# Substitutions in a minibinder against a cyanobacterial glutaredoxin

The starting design was a 78-residue minibinder whose two helices lay across a helix and neighbouring loops of the target, a glutaredoxin from Cyanophyceae.

Target sequence: MKITVVKKMKADGTLCRKSANVIDDLNRLGLVDQIDEFVVAEEHEPTSQGIALALKHNVDAAPFFIVEEGDSTRVYTTYFLFLKEIFNQEVSEDDEIAEIMAQNPDLSFI

Starting design: GKPRPGESPEEFRQRIMREAVAEVLLVSATALAEKRERARASGERQFTPEEARAEYARIVGRKMRIAMRWGFPELYDQ

Backbone model:
Amino acid sequence: MKITVVKKMKADGTLCRKSANVIDDLNRLGLVDQIDEFVVAEEHEPTSQGIALALKHNVDAAPFFIVEEGDSTRVYTTYFLFLKEIFNQEVSEDDEIAEIMAQNPDLSFI
Amino acid sequence: GKPRPGESPEEFRQRIMREAVAEVLLVSATALAEKRERARASGERQFTPEEARAEYARIVGRKMRIAMRWGFPELYDQ
Repeated sequence: MKITVVKKMKADGTLCRKSANVIDDLNRLGLVDQIDEFVVAEEHEPTSQGIALALKHNVDAAPFFIVEEGDSTRVYTTYFLFLKEIFNQEVSEDDEIAEIMAQNPDLSFI
Repeated sequence: GKPRPGESPEEFRQRIMREAVAEVLLVSATALAEKRERARASGERQFTPEEARAEYARIVGRKMRIAMRWGFPELYDQ
């Protein structure tokens, strides 16, 4: 199983807040050493490796998570779903819902 | 990505656009080739040339929308 985390870098060389928060949380959980590759999607740099992966997998935001196992590839755009399914972490249902709603603002009017 | 020395904001946006289009065309060609190979390997019907052109245009359109959100996030933030 190979796990790639794509993180978003701002033009000034700093991580976007969402990407930084995910990396901090992975450190807190002791899971960083289970990530095989961190890849950068750089703002205003369409040739960055992270943008190429985003285009390949039809992803329009970071961070996102690519899990390769044998011949299968799964892409997670929701961090808490990635934690639950890949690392069997207990995640708050409210936190998972809040993340989904934040990523899909057209659903927030419900 | 930053403006180069002497590059106007307009020139910078045009360069980002050219780079984004080039990347989208490359990734889209790869995606079409993979789709045609899966069809061949599974014994499905192959695309006609017209069908292949239409499918390529559809893939390009979808990936251009994504590339625009990455390259010009300020147009989509709200």

Binder helix 1 ran along target His44, Pro46 and Leu55. Helix 2 covered target Leu55 through Asp60 and placed binder Trp70 among target Ala41, Ile51 and Ala54. Below, residues belong to the binder unless marked as the target's. All structures were predicted, and each effect came from comparing computed interfaces, with nothing measured.

## 1. Glu19 to Thr, Lys63 to Tyr

Changing Glu19 to Thr and Lys63 to Tyr had a strongly negative predicted effect. Glu19 had touched target Pro46 near the like-charged target Glu45, while Lys63 had hydrogen-bonded to target Asn58 and the target Leu55 backbone. Losing those bonds may have outweighed any relief of repulsion, but the binder could not be placed reliably and neither substitution was isolated.

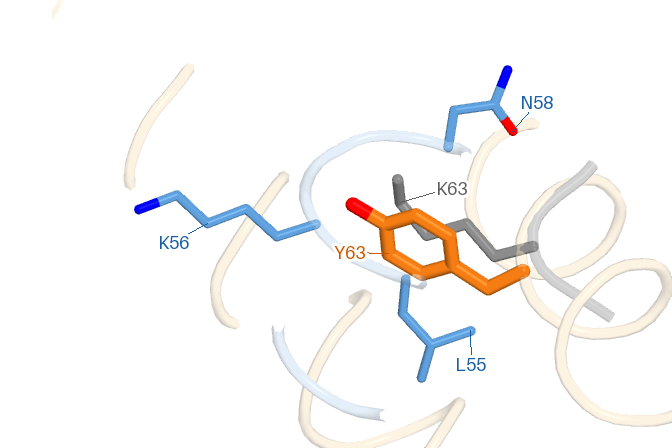
Lys63 to Tyr, with the old side chain gray, the new one orange, and target Leu55, Lys56 and Asn58 blue. The close-ups each come from a single predicted structure, whose polar contacts are dashed; the description keeps to bonds found in a majority of the models.

## 2. Ala67 to Pro, Gly71 to Ala

With Ala67 to Pro and Gly71 to Ala, the design was far less likely to bind, by the model. The original helix 2 residues had only grazed target Leu55 and His44, respectively. No dependable binding mode emerged, possibly because proline disrupted the helix carrying Trp70.

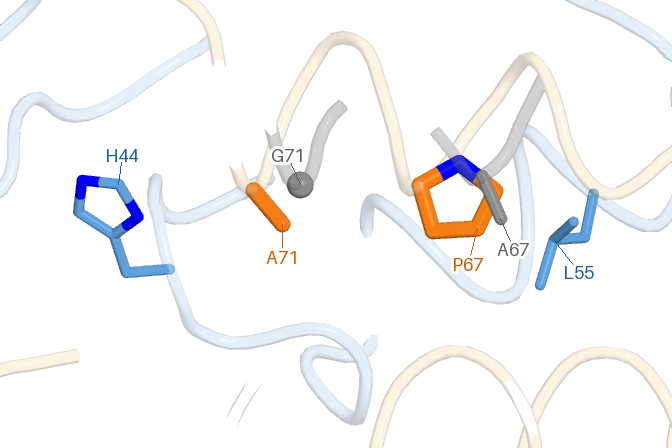
Ala67 to Pro and Gly71 to Ala, with target His44 and Leu55.

## 3. Glu23 to His, Glu74 to Asp

Glu23 to His with Glu74 to Asp left the prediction essentially unchanged. In helix 1, histidine kept the contact with target Leu55, reached target Thr47 and Ala52, and hydrogen-bonded to the target Pro46 backbone. Loop residue 74 lost its marginal contact with target His44, and contacts lost by Gly1, Ile16 and Glu19 may have offset the gains. Neither substitution was kept.

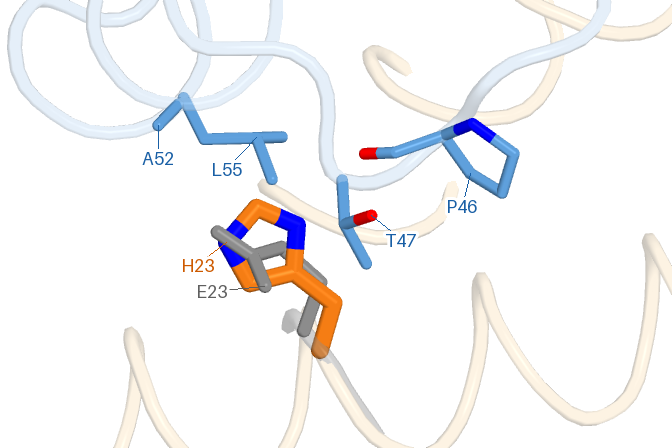
Glu23 to His, with target Pro46, Thr47, Ala52 and Leu55.

## 4. Lys63 to Gln

The predicted effect of Lys63 to Gln alone was strongly negative, and the binder's position became uncertain. Glutamine can donate hydrogen bonds but is shorter and uncharged, suggesting that lysine's reach or charge mattered at target Leu55 and Asn58, near the end of the target helix.

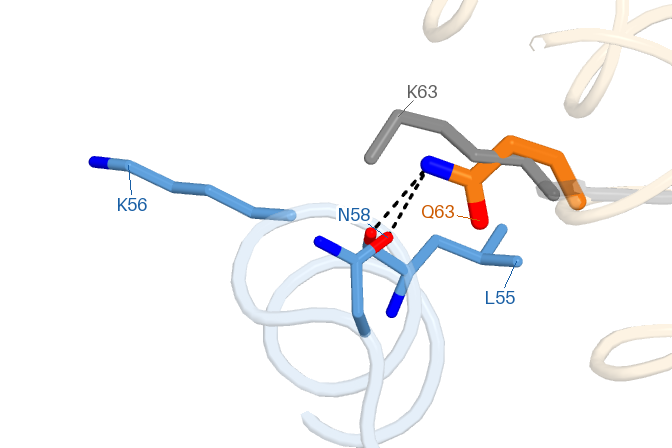
Lys63 to Gln, with target Leu55, Lys56 and Asn58.

## 5. Val24 to Gly

Val24 to Gly made binding much less likely in the model, which found no convincing arrangement. Valine had rested against target Leu55. Glycine removed that nonpolar surface and may also have loosened helix 1.

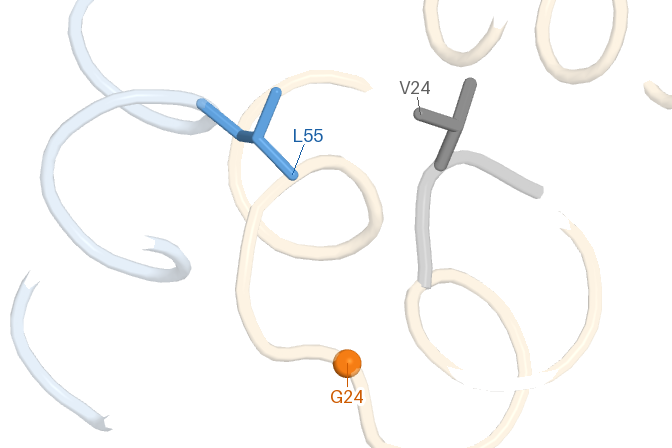
Val24 to Gly, overlaid on the earlier design's pose, with target Leu55.

## 6. Arg62 to Ala

Arg62 to Ala had a neutral predicted effect and was not kept. The helix 2 arginine had leaned on target Asn58, whereas alanine made no stable contact, so that interaction appeared dispensable.

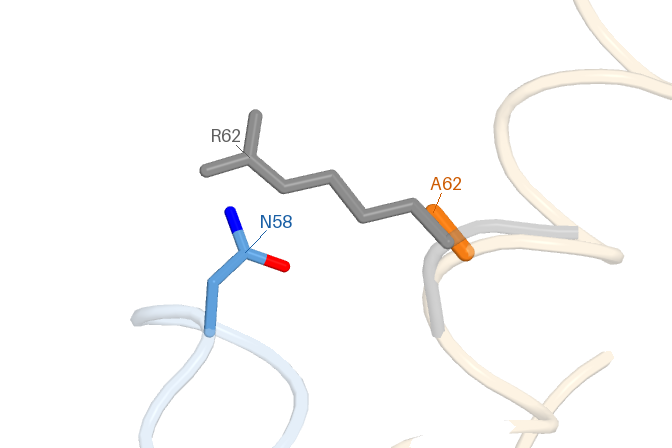
Arg62 to Ala, with target Asn58.

## 7. Lys63 to Leu, Gly71 to Ala, Glu74 to Leu

Together, Lys63 to Leu, Gly71 to Ala and Glu74 to Leu had a large negative predicted effect, leaving no reliable complex. Leucine's side chain could not replace the hydrogen bonds from Lys63 to target Leu55 and Asn58. That explanation fits designs 1 and 4, although the two substitutions near target His44 may have contributed.

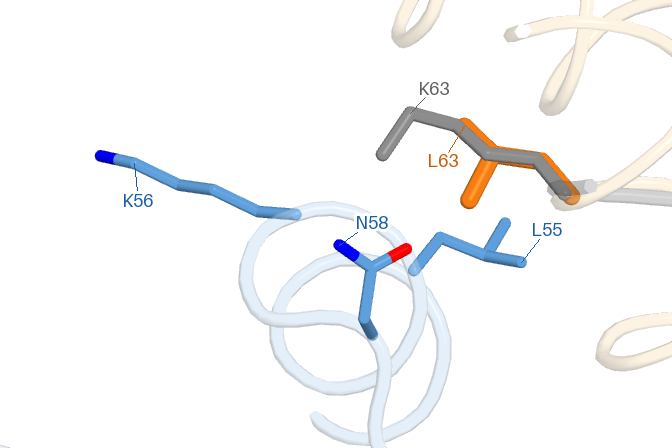
Lys63 to Leu, with target Leu55, Lys56 and Asn58.

## 8. Glu23 to Phe

Glu23 to Phe had a positive predicted effect, and this variant replaced the start as the working design. Glutamate had reached only target Leu55, while the ring also covered target Pro46, Thr47 and Ala52. This largely nonpolar patch probably suited an aromatic group better than a carboxylate. Elsewhere, Trp70 gained contact with target Phe64, and Gly1 changed hydrogen-bond partners along the target loop.

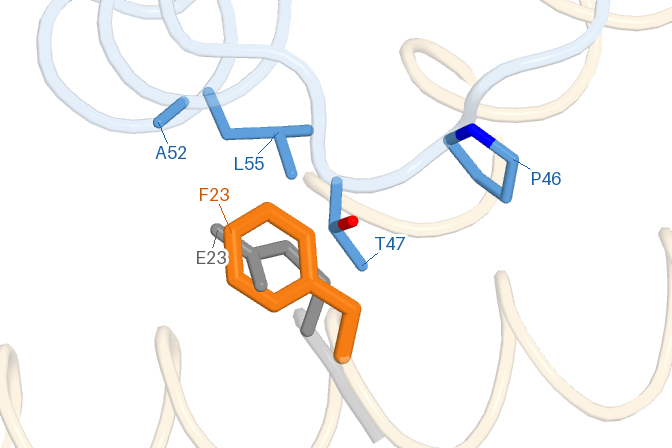
Glu23 to Phe, with target Pro46, Thr47, Ala52 and Leu55.

## 9. Gly71 to Leu

Gly71 to Leu made the design less likely to bind, by the model, and was not kept. Glycine, at the end of helix 2, had skimmed target Glu43 and His44. Leucine met target His44, Glu45, Pro46 and Ile51, and its backbone hydrogen-bonded to that histidine. Val27 lost contact with target Leu55, but the contacts did not clearly explain the decline.

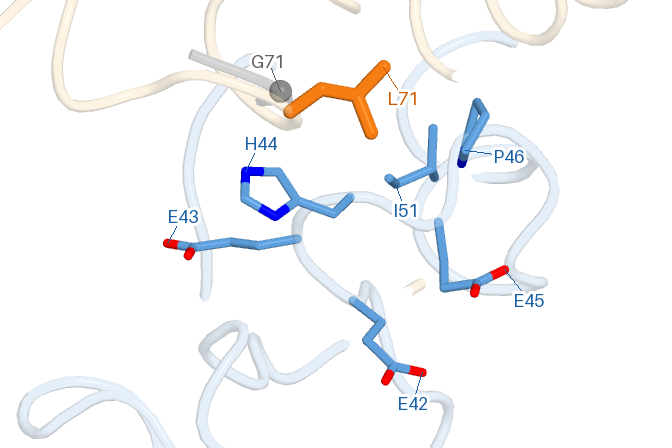
Gly71 to Leu, with target Glu42 through Pro46 and Ile51.

## 10. Ile66 to Asn, Ala67 to Phe, Trp70 to Ile

For Ile66 to Asn, Ala67 to Phe and Trp70 to Ile, the predicted effect was strongly negative, with no trustworthy placement. Ile66 had lain against target Leu55, Asn58 and Asp60, and Trp70 had filled the adjacent pocket. Added polarity at 66, crowding at 67 or loss of the ring at 70 could each have been responsible.

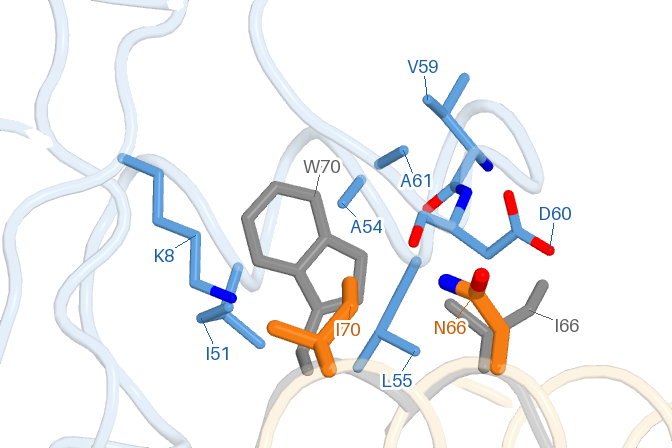
Trp70 to Ile and Ile66 to Asn, overlaid on the earlier design's pose, with target residues including Ile51, Ala54, Leu55 and Asp60.

## 11. Phe23 to Leu, Arg65 to Thr

After Phe23 to Leu and Arg65 to Thr, modelled binding was about as likely as before, and the working design stood. Leucine retained target Ala52 and Leu55 and exchanged target Pro46 and Thr47 for Ile51, suggesting that this patch did not require a ring. Position 65 made no lasting target contact in either form.

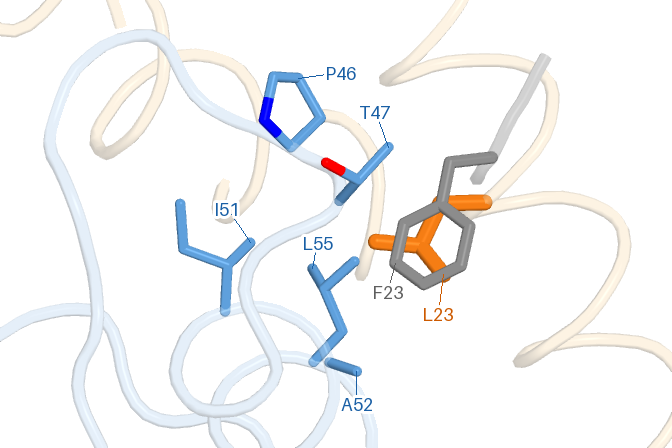
Phe23 to Leu, with target Pro46, Thr47, Ile51, Ala52 and Leu55.

## 12. Gly1 to Leu, Val27 to Leu, Arg62 to Ser

Combining Gly1 to Leu, Val27 to Leu and Arg62 to Ser made predicted binding far less likely. The Gly1 backbone had hydrogen-bonded to target His44 and Glu45, and Val27 had touched target Leu55. The new contacts were uncertain. Since position 62 had tolerated alanine, added bulk at 1 or 27 was the likelier cause.

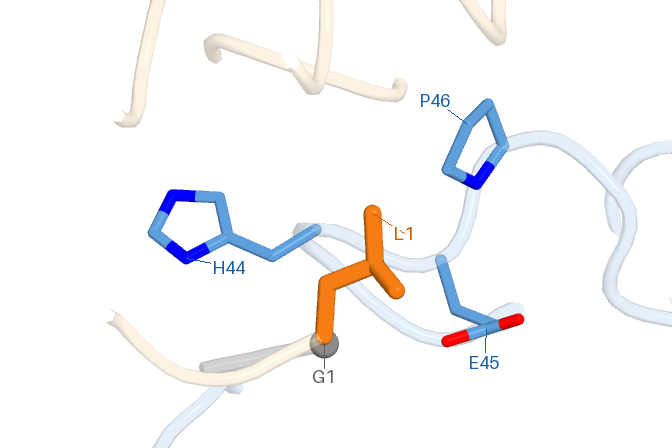
Gly1 to Leu, with target His44, Glu45 and Pro46.

## 13. Gly1 to Glu, Phe12 to Tyr, Ile66 to Ala

Gly1 to Glu, Phe12 to Tyr and Ile66 to Ala produced a strongly negative predicted effect and no well-defined complex. Glutamate may have been repelled by the acidic target loop, tyrosine added a hydroxyl to a ring that had met target His44, and alanine offered less surface to target Leu55. Their contributions could not be separated.

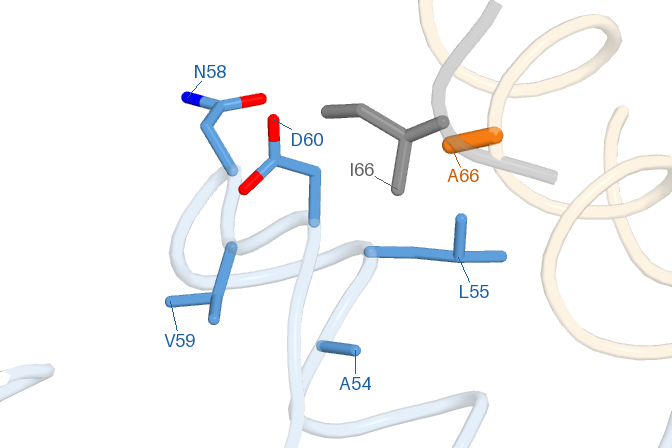
Ile66 to Ala, with target Ala54, Leu55, Asn58, Val59 and Asp60.

## 14. Ala67 to Met, Trp70 to Tyr

With Ala67 to Met and Trp70 to Tyr, the design was far more likely to bind, by the model, and both entered the working design. Where alanine had only brushed target Leu55, methionine reached target Pro46 and Ile51. Tyrosine kept most of tryptophan's contacts, including the hydrogen bond to the target Val59 backbone, and added one to the target Ala61 backbone. Fuller nonpolar packing and the extra bond may both have helped, but neither substitution was tested alone.

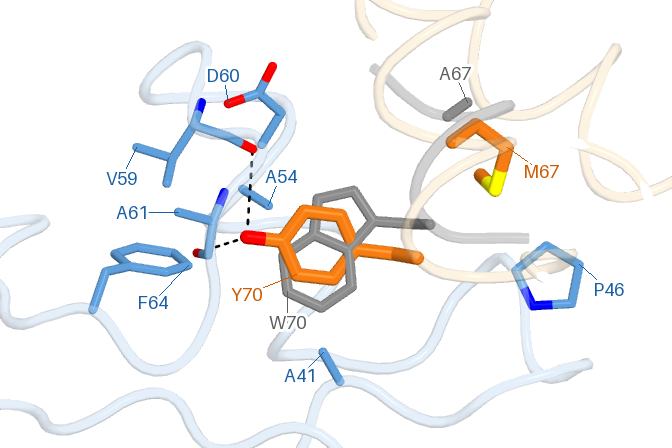
Trp70 to Tyr and Ala67 to Met, with target residues including Pro46, Ala54, Val59 and Ala61.

## 15. Arg13 to Met, Gly71 to Leu, Tyr76 to Asp

The predicted effect of Arg13 to Met, Gly71 to Leu and Tyr76 to Asp was positive, and all three were carried forward. Position 71 exchanged a backbone hydrogen bond with target His44 for packing against target His44 and Pro46. Positions 13 and 76 had lacked stable contacts; now Met13 lightly touched target His44, and the Asp76 backbone hydrogen-bonded to target Arg17. Because Leu71 had been unfavorable in design 9, either its new surroundings suited it better or the other two substitutions supplied the gain.

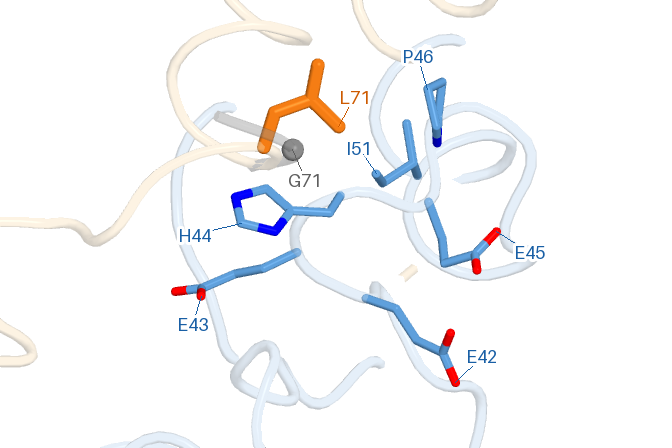
Gly71 to Leu, with target Glu42 through Pro46 and Ile51.

## 16. Leu71 to Lys

Leu71 to Lys had a strongly negative predicted effect. Lysine gave up the contacts with target His44 and Pro46 and scarcely reached target Glu43, while Ile16 also parted from target His44. Despite the nearby glutamates, the site appeared poorly suited to a long, charged side chain.

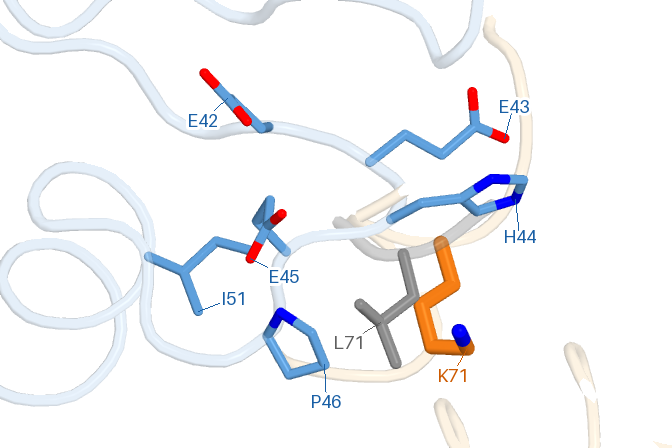
Leu71 to Lys, with target Glu42 through Pro46 and Ile51.

## The final design and what the target favors

Design 15 was the best overall and was far more likely to bind than the start, by the model. It carried Met13, Phe23, Met67, Tyr70, Leu71 and Asp76.

Final sequence: GKPRPGESPEEFMQRIMREAVAFVLLVSATALAEKRERARASGERQFTPEEARAEYARIVGRKMRIMMRYLFPELDDQ

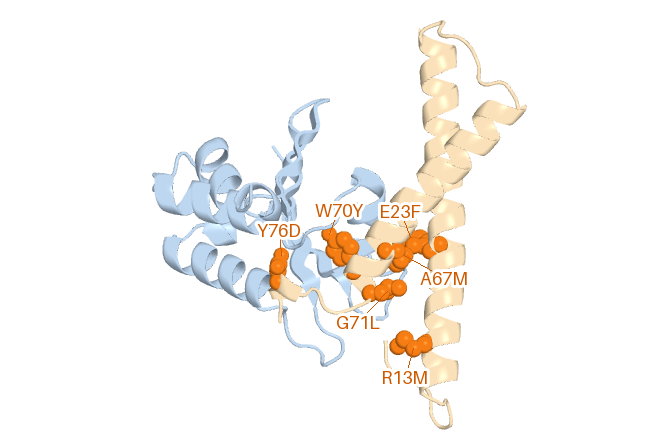
The final complex, with the target pale blue, the binder pale orange and side chains that differ from the start as orange spheres.

The predictions favored nonpolar coverage of target Pro46, Ile51, Ala52 and Leu55, bordered by hydrogen bonds to the target backbone. On helix 1, this meant Phe or Leu at 23, with Val24 and Val27 retained and Phe12 and Ile16 against target His44. On helix 2, it meant Lys63 bonding to target Leu55 and Asn58, a nonpolar Ile66, and Met67 paired with Tyr70, which bonded to target Val59 and Ala61. Arg69 formed a salt bridge with target Asp60 but was never varied, and leucine at 71 was favored only in combination with other substitutions.

The predictions argued against replacing Lys63, placing glycine at 24 or placing lysine at 71. With less certainty, because these came in combinations, they also disfavored proline or phenylalanine at 67, small or polar residues at 66, loss of the ring at 70 and larger residues at 1.